# Designing a minibinder against a phage tail protein

The target was a phage tail protein from Sphingobacteriaceae, possibly a single domain of it. Its binding site consisted mostly of strands and loops near the N-terminus, the middle and the end of the chain.

Target sequence: MDAIYFNNTPAINYGVVFLEDTYKELRKPAKVKEGLTNNWPDQNGTERDVATRVLETRTLTVPIMVEGTSEADFNLKHQAFVDWIVTAGYFDLKVQRTNRIYRLIYSDVSDYKDYYDHCTFNLILFDDYPHLKTPYA

Starting binder, 71 residues: SIEEVRELVERSRRRLLSARSLREARRARRRFVRELREILGTGDEDLFQYYRFRMANIFVRVMERLEEEAQ

This is the structural model for those sequences.
């Protein structure tokens, strides 16, 4: 089973199913912050400072479905998840399939679709620690 | 049995992928969940959630396709 946890809570406890494009988002490399460059007009190309290269924050667009076993169960799980994720601050997303723990923070929702007994949307998360390579434990 | 579950999963995948409307896709999803529970009962909850999760990804892709085709 491809286990995913919000901290120590299985995602299923909130009714959350991570959709396939989640792994693409989790694996994409971070962008390197722009460093010093020199574009001499009498030389080909660009000289770059390579002594220190640091990473920009990643913005992840993580597709999810929230569902319950009934409309009443869905309403309960949806409320619990939204109330938690909006106020959580940083949390650990523990992902068995990528063998990683990601430290993320909630920012926004996009493309929200509601079908009364489930919904889908993109969870917009920031990874302010793209240099961390914490293995799943 | 696991053979019964695998046959159900294959039938349900084909039913979802051939759905022509959002209603057909939702009906196929509900039918899958009901039949999966009938086969597994309450004693195989981890396996029930595993297959429910696998089919959810297919269901969402089908729903997205059908919405795009309707526009």

All structures and binding effects here were computed, not measured, however believable they look. Each mutant was built on and compared with the template, the best design up to that point. Mutated positions always belong to the binder.

## The third helix and the target's K113 and Y115

The first mutation was M to F at position 63, in the binder's third helix, where the methionine rested against the target's Y115. Following this change, the binder was predicted to bind much more strongly. F63 reached the target's H118 as well as Y115, and a flat ring probably suited these aromatic neighbours better than a flexible chain. This mutant became the template.

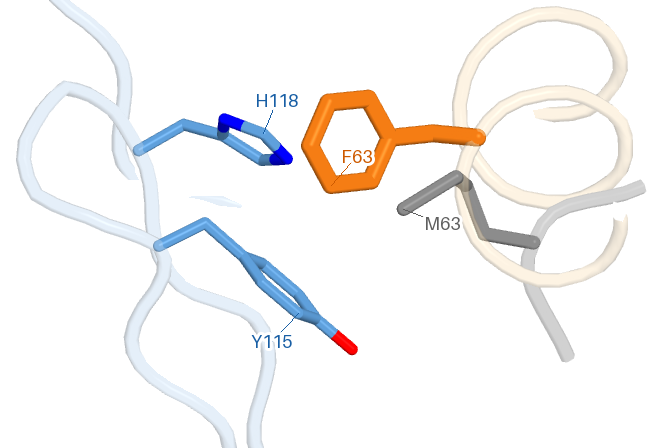
M to F at position 63 with the target's Y115 and H118; close-ups show the old side chain gray, the new one orange and target residues blue. Only one of the repeated predictions is pictured each time, with dashes for its possible hydrogen bonds; the text follows the consensus of the predictions, so the two can differ.

Next came E to V at position 64, whose glutamate formed a salt bridge with the target's K113. The computed consequence for complex formation was a large loss. The mutant could not be placed reliably on the target. Losing the charge pair may have contributed, as may valine's poor fit to helices.

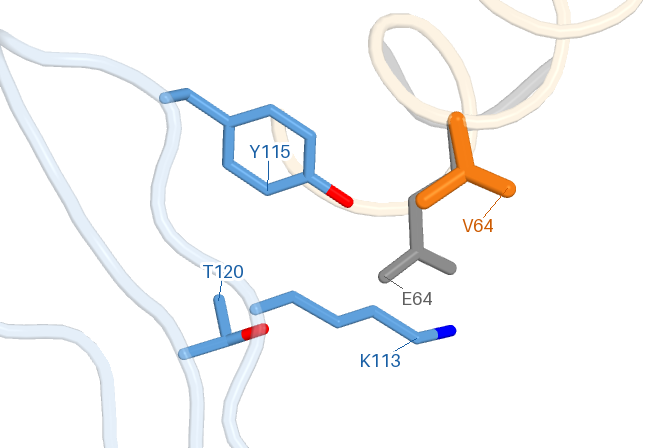
E to V at position 64, with the target's K113, Y115 and T120.

Y to F at position 50 was paired with N to Y at position 57. The tyrosine had touched the target's M1 and D2; the asparagine had touched its L19 and E20, hydrogen bonding to the E20 backbone. After these mutations, the binder was predicted to bind more loosely. F50 kept the same neighbours, while Y57 only grazed L19 and E20. A poor fit for the larger ring is plausible, though neither mutation was tested alone.

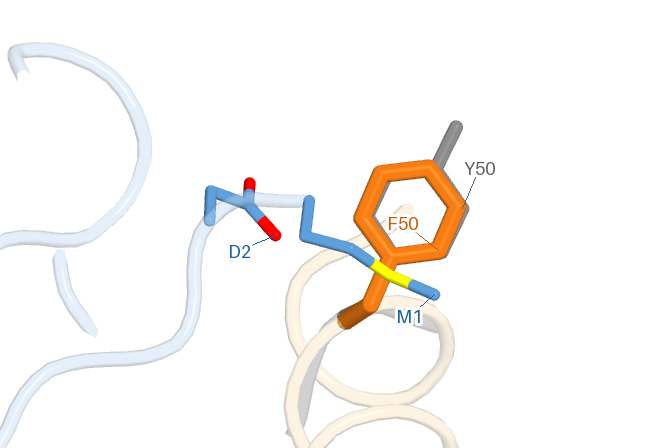
Y to F at position 50, with the target's M1 and D2.

## The second helix and the target's acidic loops

R to E at position 29, in the second helix, replaced an arginine that was salt-bridged to the target's E67. The variant's predicted affinity fell sharply. E29 sat close to that same glutamate, and the binder's R26 shifted to pair with it, giving up a hydrogen bond to the target's Y115 backbone. Repulsion between like charges was the likely cause.

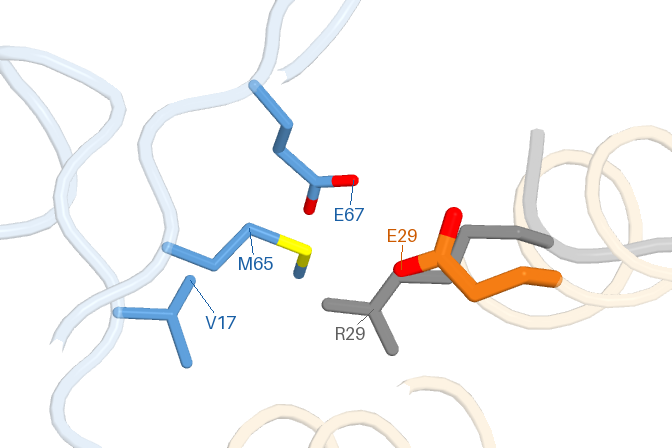
R to E at position 29, with the target's V17, M65 and E67.

Another mutant combined R to I at position 26 with F to W at position 53. The arginine had engaged the target's D117 and Y115 backbone, and the phenylalanine had lain against its D2, I4, V17 and F18. Following these changes, the modelled binding was far weaker. No dependable arrangement of the complex emerged. Tryptophan may have been too bulky, but its effect could not be separated from the loss of arginine.

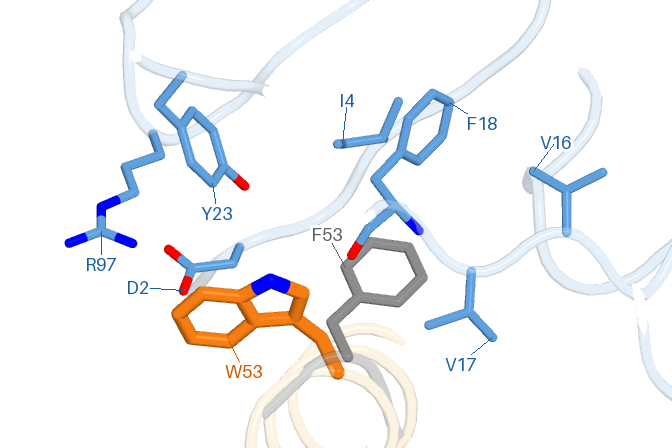
F to W at position 53, with target residues including D2, I4, V17 and F18.

## The target's N-terminal segment and nearby loops

Q to V at position 49 came with E to N at position 64. The glutamine had contacted the target's P10 and I12, and the glutamate its K113. The predicted effect on complex formation was a large loss. The binder's placement became uncertain, leaving no new contacts to interpret. Both replacements were shorter and less favourable in a helix, and either could have been responsible.

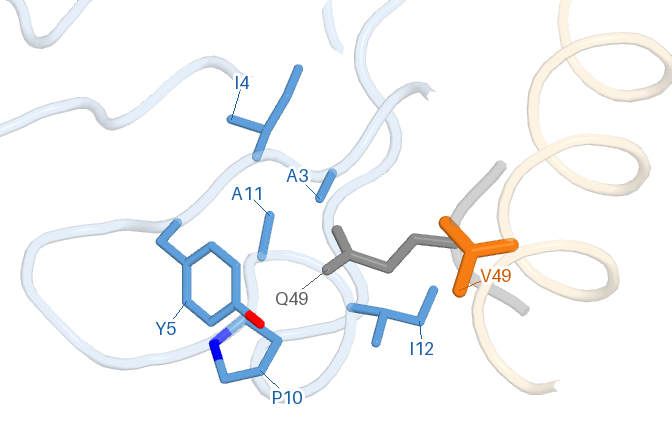
Q to V at position 49, with target residues including I4, P10, A11 and I12.

Three third-helix mutations followed together: E to V at position 45, Y to S at position 50 and R to M at position 52. On the target, the glutamate had brushed I12, the tyrosine had touched M1 and D2, and the arginine had met I12 and paired with E67. Afterwards, the binder was expected to bind much tighter.

V45 settled against the target's P10, S50 hydrogen bonded to its D2 backbone, and M52 lay against its I12, V17 and E67. Nonpolar side chains beside nonpolar target residues, plus a small hydroxyl near the backbone, may together explain the gain. All three were carried into the new template.

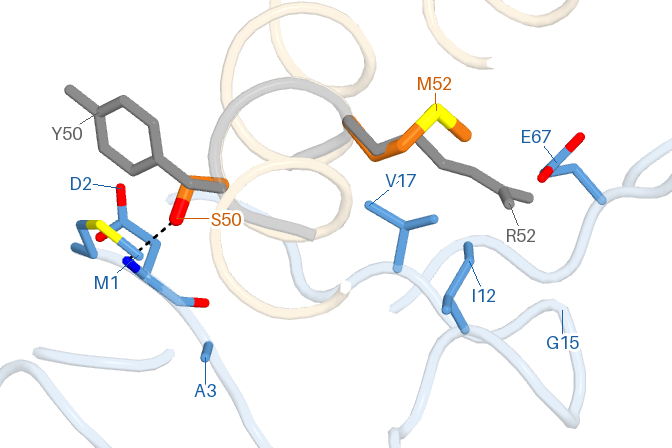
R to M at position 52 and Y to S at position 50, with target residues including D2, I12, V17 and E67.

R to W at position 29 was joined by N to P at position 57. The arginine now bonded to the target's E67, D117 and G68 backbone, while the asparagine still met its L19 and E20. This variant's computed affinity increased. W29 leaned on the target's M65 and hydrogen bonded to its E67, P57 touched its E20, and the binder's F53 regained the target's I4 and V17. Tryptophan offers both nonpolar surface and a hydrogen-bond donor, which may have made up for the lost charge, although proline's share was unresolved. Both entered the template.

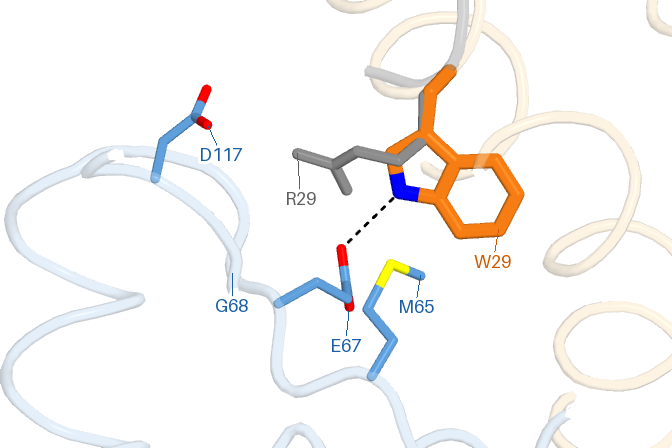
R to W at position 29, with the target's M65, E67, G68 and D117.

## The central strands and their flanks

F to M at position 53 replaced the ring lying against the target's D2, I4, V17 and F18. Following this mutation, the binder was predicted to bind about as strongly as before. M53 kept D2 and F18 and reached the target's Y23, while the binder's M52 picked up V17. This reshuffling apparently compensated, and the template was unchanged.

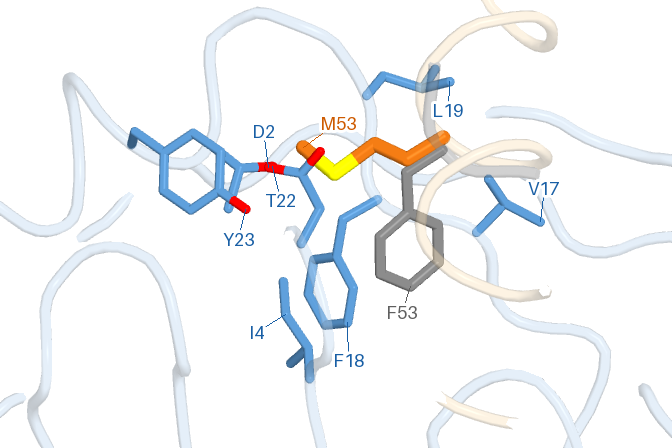
F to M at position 53, with target residues including D2, F18 and Y23.

The next mutant carried F to W at position 59, F to M at position 63 and E to R at position 64. On the target, the first ring had touched M65 and H118, the second Y115 and H118, and the glutamate K113. The modelled result for complex formation was a loss. W59 and M63 kept those partners, but R64 put a positive charge beside K113. That repulsion and the reversal of the earlier gain at position 63 were both plausible causes.

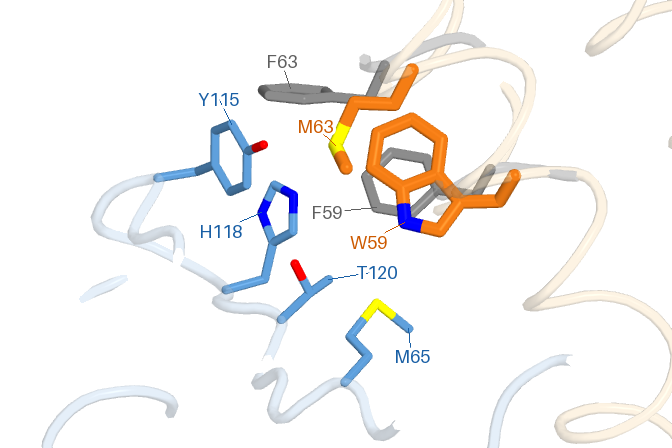
F to M at position 63 and F to W at position 59, with the target's M65, Y115, H118 and T120.

A to K at position 56 accompanied E to L at position 64. The alanine had sat against the target's V17, and the glutamate had paired with its K113. After these mutations, the binder was predicted to bind far more loosely. No trustworthy complex was obtained. A long, charged lysine may not have fitted the alanine's nonpolar spot, though the salt bridge was removed too.

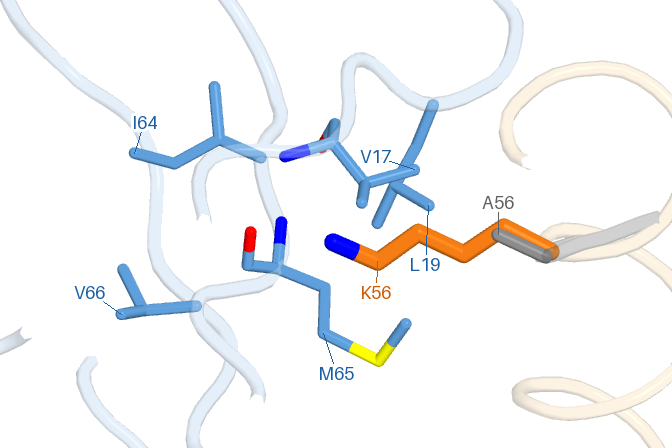
A to K at position 56, overlaid on the template's pose, with target residues including V17, L19 and M65.

R to V at position 26 and E to W at position 64 replaced the partners of the target's D117 and K113, respectively. The variant's predicted affinity was roughly maintained. V26 made only glancing contact, but W64 rested on the target's T120, and the binder's R30 reached the target's G68, T69 and S70. Neither salt bridge was therefore indispensable, perhaps because new contacts stood in for them. The template was retained.

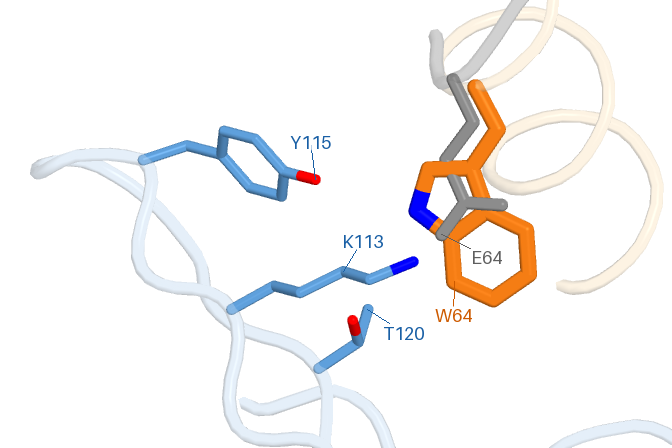
E to W at position 64, with the target's K113, Y115 and T120.

## The outer edges and the strand beside them

One mutant brought together R to K at position 26, F to P at position 48 and E to L at position 67. The old residues had contacted the target's D117 and Y115, its I12, and its Y115, respectively. Following these mutations, the computed binding was much weaker. K26 kept the D117 salt bridge and L67 still met Y115, but P48 had no lasting contact. Nearby hydrogen bonds to the target's Y5 and I4 also vanished, suggesting, without proof, that proline distorted this part of the helix.

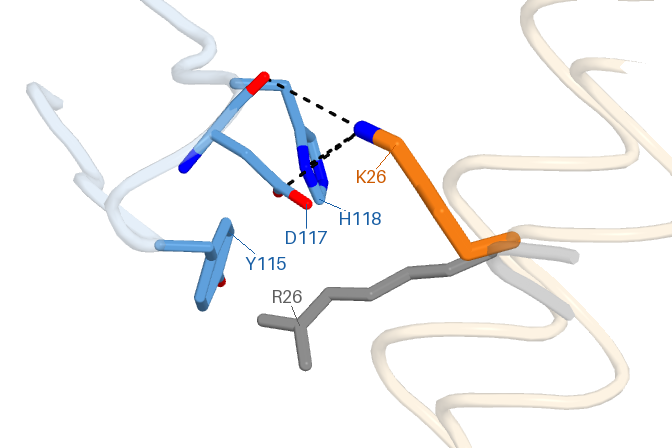
R to K at position 26, with the target's Y115, D117 and H118.

R to L at position 30 was combined with D to N at position 46. The arginine had paired with the target's D117, and the aspartate had touched its A3 and hydrogen bonded to its Y5. The predicted effect on complex formation was negligible. L30 met the target's T69, while N46 kept the Y5 bond and added its M1. That bond apparently needed no charge. Neither mutation was kept.

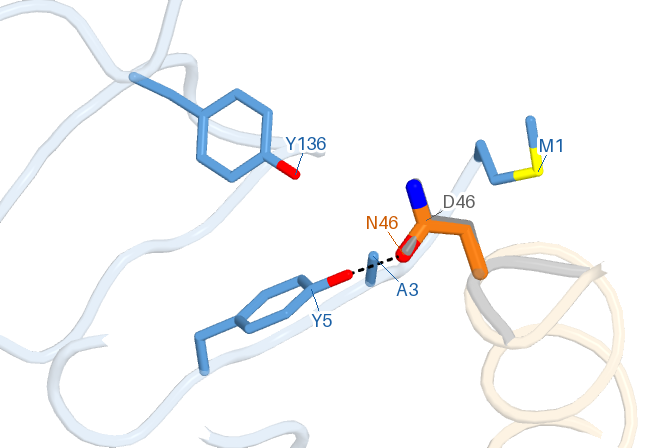
D to N at position 46, with the target's M1, A3, Y5 and Y136.

L to A at position 47 and F to N at position 53 shrank side chains touching the target's M1 and its D2, I4, V17 and F18, respectively. After these mutations, the binder was expected to bind much as before. A47 still reached M1, and N53 hydrogen bonded to the F18 backbone, possibly offsetting the lost nonpolar contact. The template stood.

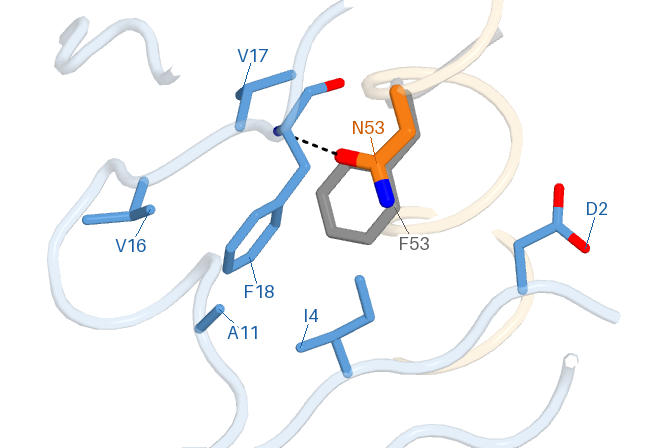
F to N at position 53, with target residues including I4, V17 and F18.

F to M at position 48, which touched the target's I12, came with F to Y at position 53, beside its D2, I4, V17 and F18. The variant's modelled affinity was essentially unchanged. M48 retained I12, and Y53 traded I4 and V17 for the target's L19 and Y23. Both positions seemed to accept substitutes of similar size, but neither was adopted.

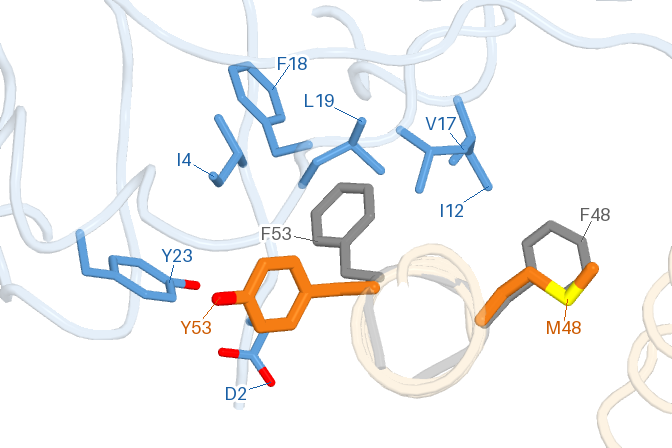
F to Y at position 53 and F to M at position 48, with target residues including I12, F18, L19 and Y23.

L to K at position 47 altered a leucine whose only partner was the target's M1. Following this mutation, the binder was expected to bind about as strongly as the template, which was kept. K47 still touched M1, probably because this edge position left room for the charge to face solvent.

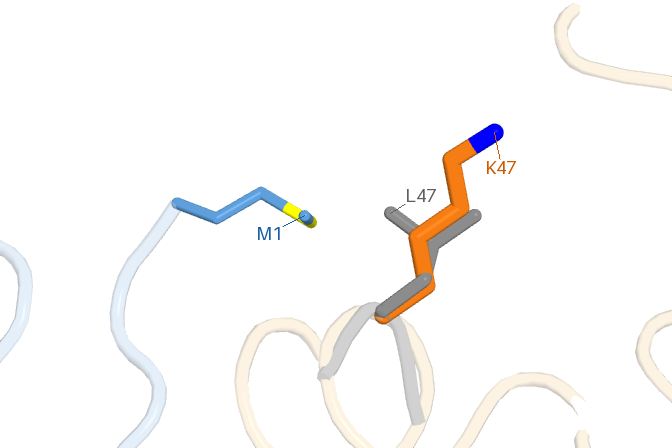
L to K at position 47, with the target's M1.

## What the target wanted from a binder

The best design overall carried W29, V45, S50, M52, P57 and F63. It was predicted to bind far better than the starting binder, with a confidently modelled interface.

Final binder: SIEEVRELVERSRRRLLSARSLREARRAWRRFVRELREILGTGDVDLFQSYMFRMAPIFVRVFERLEEEAQ

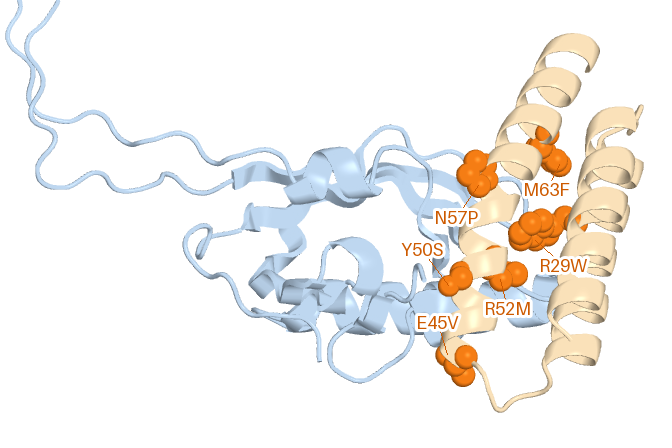
The final complex, with the target pale blue, the binder pale orange and side chains that differ from the start as orange spheres.

The predictions favored a largely nonpolar third-helix face, with binder F59 and V60 covering the target's M65, H118, L19 and T120. The clearest single gain was an aromatic ring at position 63, against the target's Y115 and H118. Nonpolar V45 and M52 with a small, polar S50 were favored as a group, and W29 with P57 as a pair.

Binder Q49, which hydrogen bonded to the target's backbone, and the small A56 looked worth keeping, though neither was mutated alone. Glutamate was the safest choice at position 64, where only tryptophan, alongside a second mutation, matched it. Position 47 was permissive, and position 53 accepted methionine or, in paired mutants, asparagine and tyrosine.

The predictions disfavored negative charge at position 29, facing the target's E67, and valine at position 64. With less certainty, they also argued against positive charge beside the target's K113, tryptophan at position 53, lysine at position 56 and proline at position 48.